# Changing a minibinder against a grass dioxygenase

The target is 1,2-dihydroxy-3-keto-5-methylthiopentene dioxygenase from Poaceae.

Target sequence: MINIFLMQDICDVCPEKLPNYEAKIKNFFEEHLHTDEEIRYCLEGSGYFDVRDQNDQWIRIAVKKGGMIVLPAGMYHRFTLDTDNYIKAMRLFVGEPVWTPYNRPHDHLPARKEYVDRIINRGGNQAVEAR

Starting binder, the first baseline: EEEEKEIVILLPIKLNGKPYPYVVLRVTEKQSPEILKDALELLKEGKLSEIEAKKSEESNEVEVEINGKKYKATLV

Predicted complex (target, then binder):
């Protein structure tokens, strides 16, 4: 019997509450991926999550209270604040998280390859397989 | 006094059975916590990547089903 458990982390992102704010906000905006699937949910404030579409172009998602982003393993993304300079966000995932961000490029990682194969290569007309 | 707001929720989906990177839902502030709870249940079951969506033939609207509940969405 496999036990599945949910992990969560809540973070106030602002200069006054986040230790090492300047370094952390810079790191959040470096394009990166994680090898675990997670949910990001905005409890208070606002911010921007940038993700790539199938043509590798940035899409900016503005979130506010109640906004939610589901991040598949291997999806490159970044985060930044808007001019209100505050977000309280929750991260949700299963099991023991791997917190290490992998800054782009890390296309050799299994999670990235699986994401590309599943989402990008199979999402078009008559799936065009890479040779 | 009603507190209706459009809350953007981005979800990976299976569109007509094929994986698709994400779809954007526009929901009310009351719906958002309900979707979060349903998404958490799917996450625990390992089914978050199995969210199904169907595109309407009469419009560009997409119908997304999350834990048995249906929502209107748009493709990005």
């Amino acid at each position: 019997m496999i036990n599945i458990f949910l992990m969560q982390d809540i973070c106030d992102v602002c200069p006054e509450k986040l230790p090492n704010y300047e370094a952390k906000i810079k790191n959040f905006f470096e394009e990166h991926l994680h090898t675990d699937e997670e949910i990001r949910y905005c409890l208070e404030g606002s911010g921007y999550f940038d993700v790539r579409d199938q043509n590798d172009q940035w899409i900016r998602i503005a979130v506010k209270k109640g906004g939610m982003i589901v991040l598949p393993a291997g999806m490159y993304h970044r985060f930044t604040l808007d001019t209100d300079n505050y977000i309280k966000a929750m991260r949700l995932f299963v099991g023991e998280p791997v917190w290490t961000p992998y800054n782009r490029p890390h296309d050799h990682l299994p999670a990235r390859k699986e994401y590309v194969d599943r989402i990008i290569n199979r999402g078009g007309n008559q799936a065009v397989e890479a040779r | 006094e009603e507190e209706e707001k459009e809350i953007v929720i981005l979800l990976p989906i299976k569109l007509n059975g094929k994986p698709y990177p994400y779809v954007v839902l526009r929901v009310t502030e009351k719906q958002s916590p309900e979707i979060l709870k349903d998404a958490l249940e799917l996450l625990k079951e390992g089914k978050l990547s199995e969210i199904e969506a169907k595109k309407s033939e009469e419009s560009n609207e997409v119908e997304v089903e999350i834990n048995g509940k249906k929502y209107k969405a748009t493709l990005v």

All structures and binding outcomes here are computed, and none has been checked by measurement.

## Mutant 1

Does the binder bind the target better with I9E, P21T and K44R?

Result: No, predicted binding is far worse, and the baseline stays. In the baseline, binder Ile9, Pro21 and Lys44 touch target Met68, Ile119 and Leu6, respectively. The mutant cannot be placed reliably. Putting a charge against nonpolar Met68 may be costly, but no change is tested alone.

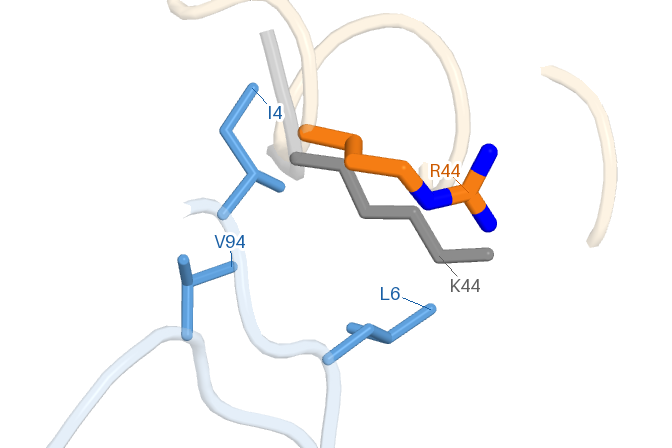
K44R near target Ile4, Leu6 and Val94, with the old side chain gray, the new one orange and target residues blue. Throughout, dashed lines are the polar contacts of just the one model drawn; the text goes by what most predictions agree on, which may be fewer bonds.

## Mutant 2

How do L10K, E29R and S49T affect binding?

Result: Very unfavourably in the prediction, which finds no dependable binding position. Binder Leu10 normally lies against target Ile61 and Ile69, while Glu29 and Ser49 only graze the target. Burying a lysine among those isoleucines is the likeliest problem. The baseline stays.

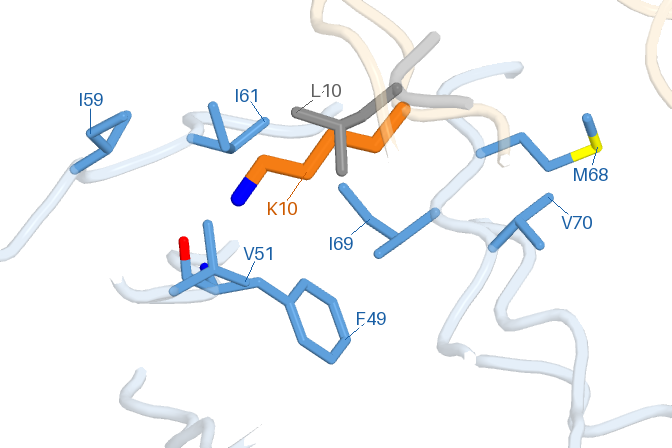
L10K overlaid on the baseline pose, near target Val51, Ile61 and Ile69.

## Mutant 3

Do Y20L and L36F strengthen or weaken the complex?

Result: Neither, as modelled, so the baseline stays. Binder position 20 remains peripheral. In the helix, Phe36 keeps leucine's contacts with target Tyr41 and Met68 and adds Ile39 and Leu92. However, binder Val8 loses its backbone hydrogen bond to target Met68, so gains and losses may cancel.

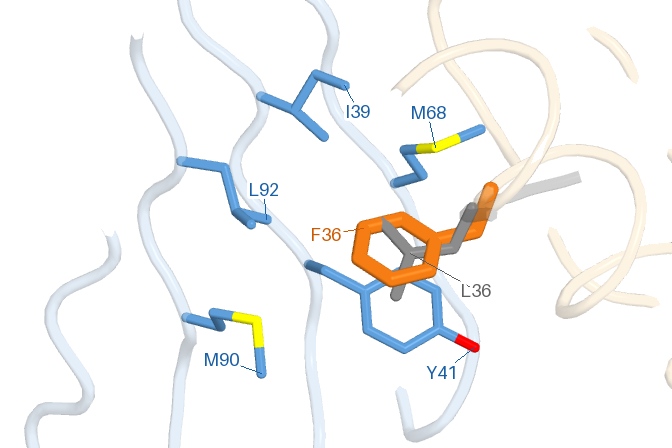
L36F among target Ile39, Tyr41, Met68 and Leu92.

## Mutant 4

Is binding better with I9V, A39K and L43N?

Result: No, it is predicted to be far worse, with no credible complex, and the baseline stays. Binder Leu43 normally nestles among target Glu37, Ile39, Leu92, Phe93 and Val94, a mostly nonpolar patch that probably suits asparagine poorly. Binder Lys39 may also crowd target Met68, which alanine only brushes, and Val9 offers that methionine less surface.

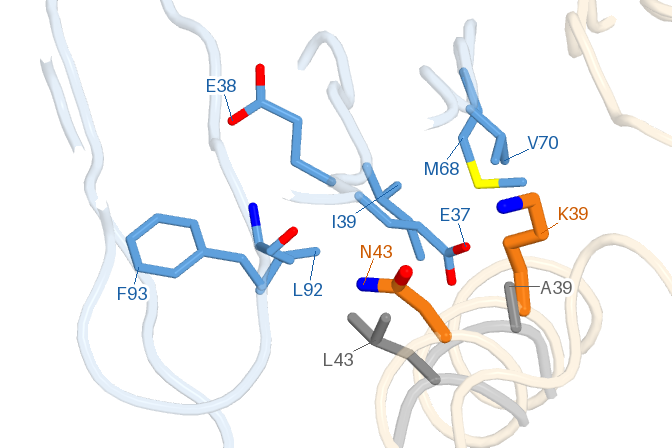
L43N and A39K overlaid on the baseline pose, near target Ile39, Met68, Leu92 and Phe93.

## Mutant 5

What effect do L10P and P21D have on binding?

Result: Unfavourable: predicted binding suffers, the binder shifts, and the baseline stays. Binder Pro10 lacks leucine's backbone hydrogen bonds to target Met68 and Val70; proline has no amide hydrogen to donate. Binder Asp21 leaves target Ile119 and sits near the like charge of Asp53. Either could contribute.

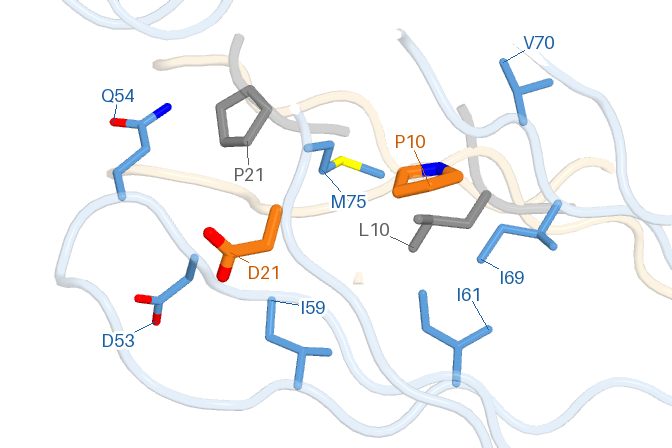
L10P and P21D near target Asp53, Ile69 and Val70, with the old binder overlaid on the new pose.

## Mutant 6

Do I7V, L10M and S49N make the complex stronger or weaker?

Result: Stronger, by prediction, and this mutant becomes the baseline. Binder Met10 keeps the backbone bonds to target Met68 and Val70 and the contact with Ile69, while trading Ile61 for Val51. Its flexible, nonpolar chain may fit this patch better. Binder Val7 still touches target Gly66 and Asn49 remains marginal, but the credit cannot be divided.

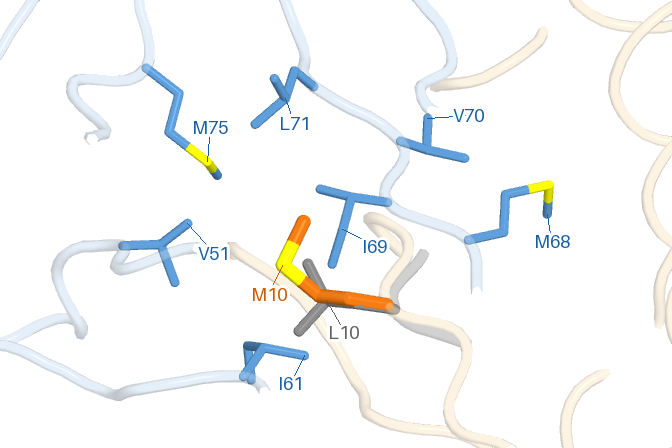
L10M among target Val51, Ile61, Ile69 and Val70.

## Mutant 7

Does the binder bind better with P12G, P21W and L40Y?

Result: No, predicted binding is about the same, and the baseline stays. Binder Gly12 gives up proline's contacts with target Val70 and Pro72. Binder Trp21 adds target Gln54 and Met75 to its Ile119 contact, while Tyr40 loses target Leu6 but hydrogen-bonds to the backbone of Met7 and Phe93. The larger side chains may offset the missing proline.

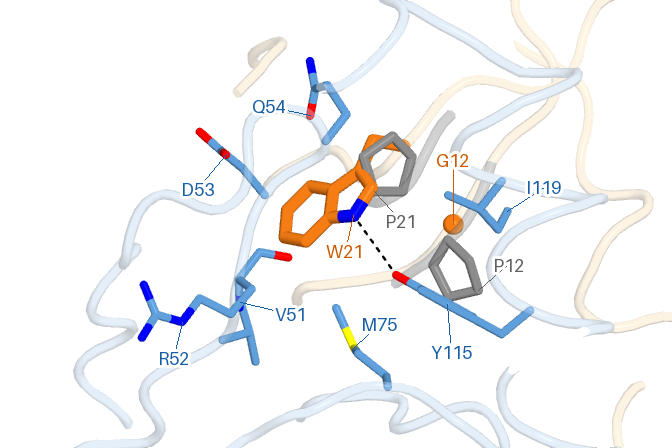
P21W and P12G, with target Gln54, Met75 and Ile119.

## Mutant 8

How do P33E and N49S affect binding?

Result: Neutral: computed binding is essentially unaltered, and the baseline stays. Binder positions 33 and 49 hardly reach the target before or after. Binder Ser32 loses its hydrogen bond to target Tyr41, and Lys44 its contact with target Leu6, without evident cost.

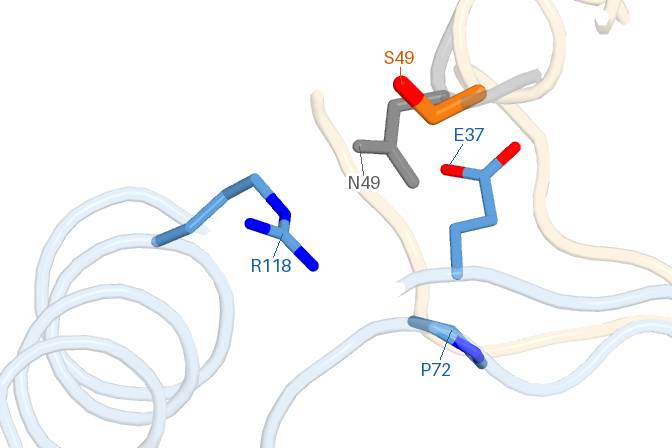
N49S near target Glu37, Pro72 and Arg118.

## Mutant 9

Do V24W, E29Y and L43Y strengthen or weaken the complex?

Result: They weaken it in the model, so the baseline stays. Binder Trp24 gains contact with target Ile61, Tyr29 with target Lys65 and Gly66, and Tyr43 hydrogen-bonds to the backbone of target Glu37. Yet the binder moves, losing Val8's backbone bond and Leu11's contact with target Val70. The added bulk may dislodge the binder's first strand.

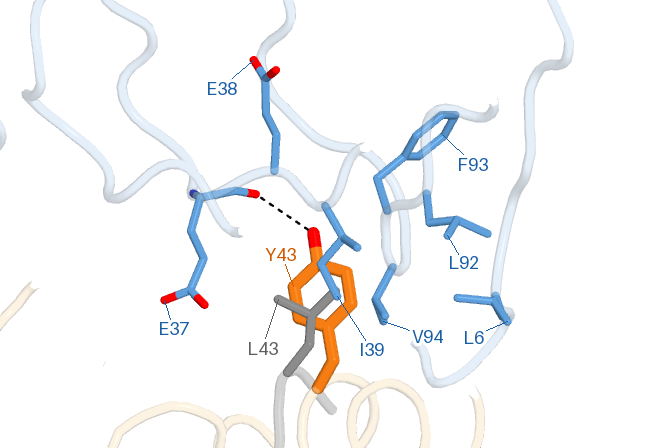
L43Y near target Glu37, Ile39, Phe93 and Val94.

## Mutant 10

Is binding better with K18R, E29M and I35T?

Result: No, it is predicted to be far worse, with no reliable placement, and the baseline stays. In the baseline, these binder positions only skim target Gly124, Lys65 and Met68, respectively, so the contacts do not explain the loss.

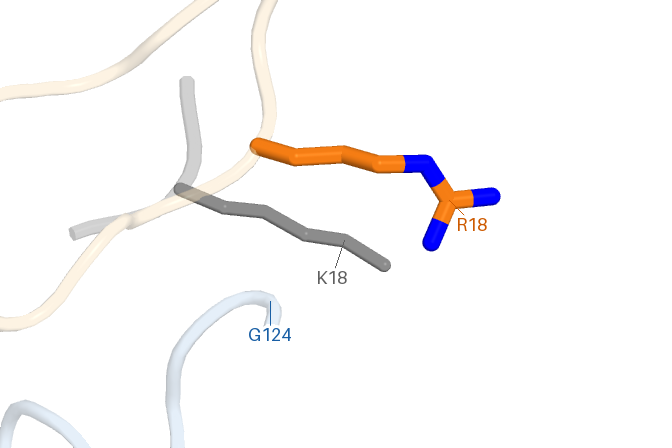
K18R overlaid on the baseline pose, beside target Gly124.

## Mutant 11

What effect do V7I, P12G and S32A have on binding?

Result: Unfavourable: predicted binding falls sharply, and the baseline stays. Binder Ala32 lacks the hydroxyl of serine and loses its hydrogen bonds to target Tyr41 and the Gly66 backbone. Binder Gly12 again loses target Val70 and Pro72, while Ile7 keeps Gly66. Since Ile7 and Gly12 were each tolerated earlier, S32A is the main suspect, though the losses may compound.

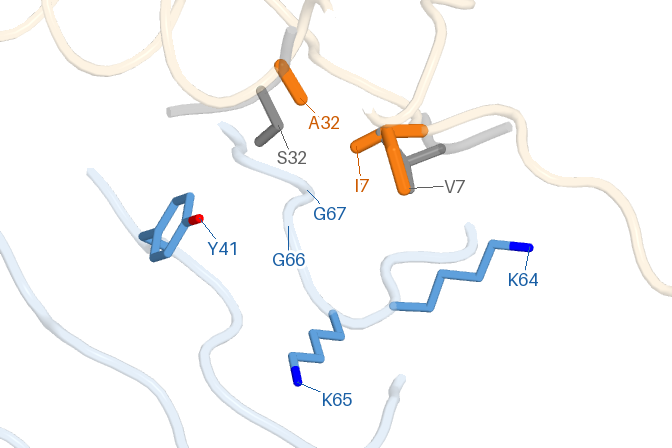
V7I and S32A near target Tyr41 and Gly66.

## Mutant 12

Do V24I, S32E and K44R make the complex stronger or weaker?

Result: Much weaker, as computed, so the baseline stays. Binder Ile24 gains target Ile61, and Arg44 keeps target Leu6. Binder Glu32 still hydrogen-bonds to target Tyr41 but no longer to the Gly66 backbone, and binder Leu11 and Pro12 lose contacts. Glutamate may be too long for the spot serine occupies.

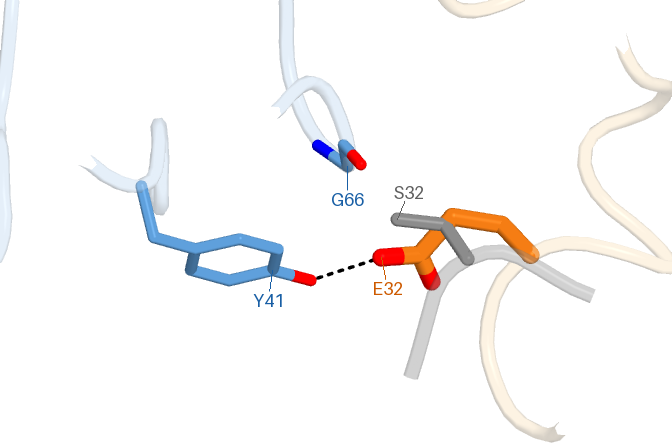
S32E beside target Tyr41 and Gly66.

## Mutant 13

Does the binder bind better with L11E and N49M?

Result: No, predicted binding is far worse, with no trustworthy complex, and the baseline stays. Binder Leu11 normally covers target Val70, whereas Asn49 is at the fringe. A charged glutamate against that valine is the more plausible cause.

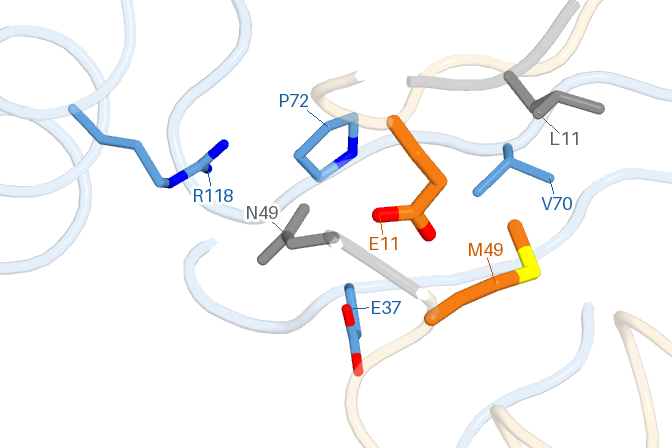
L11E and N49M overlaid on the baseline pose, near target Val70, Pro72 and Arg118.

## Mutant 14

How do V24I and L40I affect binding?

Result: Favourably: predicted binding improves, and this mutant becomes the baseline. Binder Ile24 rests on target Ile61, which valine scarcely reaches, and Ile40 keeps leucine's contacts with target Leu6 and Leu92. Binder Met10, Ala39 and Leu43 also gain nonpolar contacts, suggesting a snugger overall fit. V24I was in mutant 12 too, so that loss probably came from its companions.

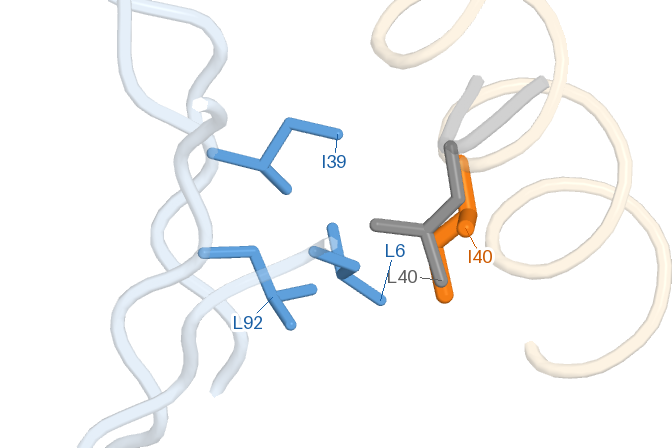
L40I among target Leu6, Ile39 and Leu92.

## Mutant 15

Do K44W and L48Y strengthen or weaken the complex?

Result: They are predicted to weaken it greatly, and the baseline stays. Binder Trp44 leaves target Leu6 for Asn3. Binder Tyr48 keeps leucine's contacts with target Glu37 and Val70 but loses Ile39. The rings may fit these sites poorly, though neither is tested alone.

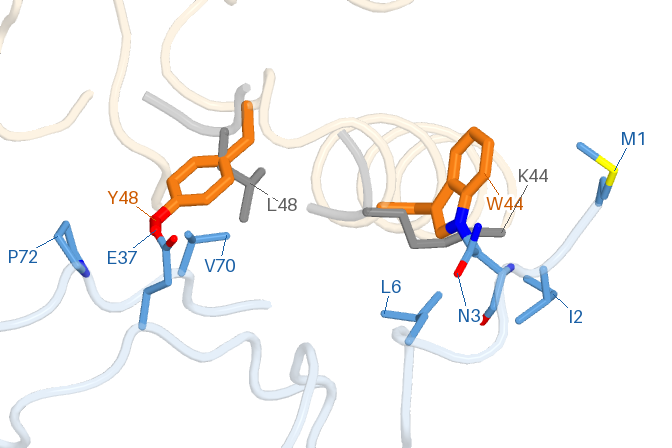
L48Y and K44W near target Asn3, Leu6, Glu37 and Val70.

## Mutant 16

Is binding better with K5Y, L36I and K44F?

Result: No, predicted binding is far worse, and the baseline stays. Binder position 5 remains peripheral, Ile36 keeps target Tyr41 and Met68, and Phe44 adds target Ile4, Phe5 and Val94 to Leu6. However, binder Leu11 and Pro12 lose their hold on target Val70 and Pro72, and Ser32 its bond to Tyr41. Extra contact at one edge may come at the expense of fit elsewhere.

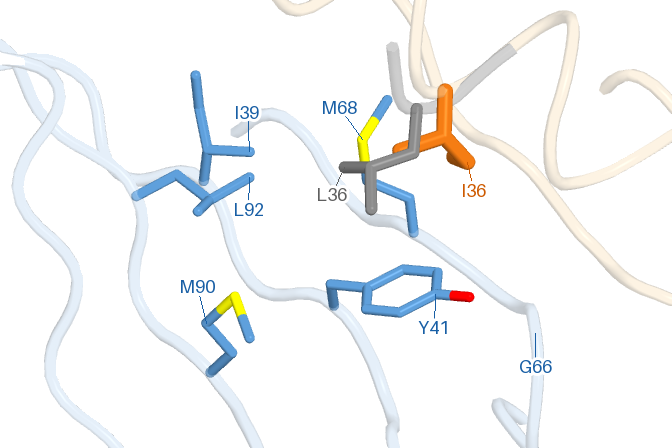
L36I among target Ile39, Tyr41, Met68 and Leu92.

## Which design is best overall?

Mutant 14 carries I7V, L10M, V24I, L40I and S49N. It is predicted to bind far better than the start, with a confidently modelled interface.

Final binder: EEEEKEVVIMLPIKLNGKPYPYVILRVTEKQSPEILKDAIELLKEGKLNEIEAKKSEESNEVEVEINGKKYKATLV

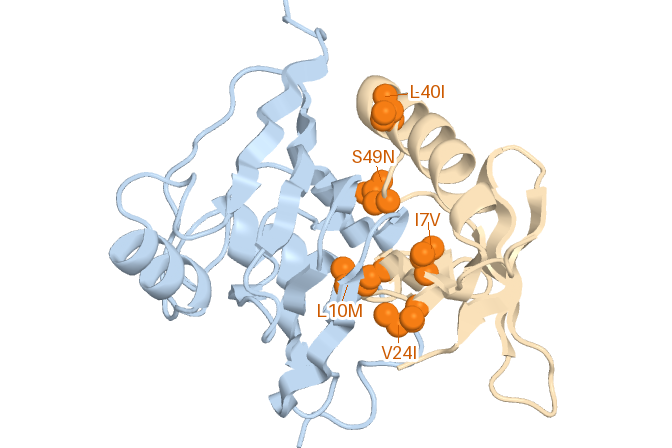
The final complex, with the target pale blue, the binder pale orange and side chains that differ from the start as orange spheres.

## What does this target want from a binder?

The predictions favor a binder strand whose backbone pairs with target Met68 and Val70 through positions 8 and 10. Its side chains should be nonpolar: binder Ile9 on target Met68, Met10 among target Val51, Ile61, Ile69 and Met75, and Leu11 on target Val70. Nearby, binder Ile24 covers target Ile61, and Tyr22 hydrogen-bonds to the backbone of target Arg52.

In the binder's helix, they favor a small hydroxyl at Ser32, bonded to the backbone of target Gly66. Medium-sized aliphatic residues at binder positions 36, 40 and 43, with Leu48 in the following loop, cover target Leu6, Ile39, Met68, Val70 and Leu92. Rings at 36 or 40 appear tolerated, without a net gain.

They disfavor charges at binder positions 9 to 11, proline at 10, and the replacements tried for Ser32, Leu43 and Lys44. Because every change came with others, these preferences are inferences. Added contacts do not help in these models when the strand loses its grip.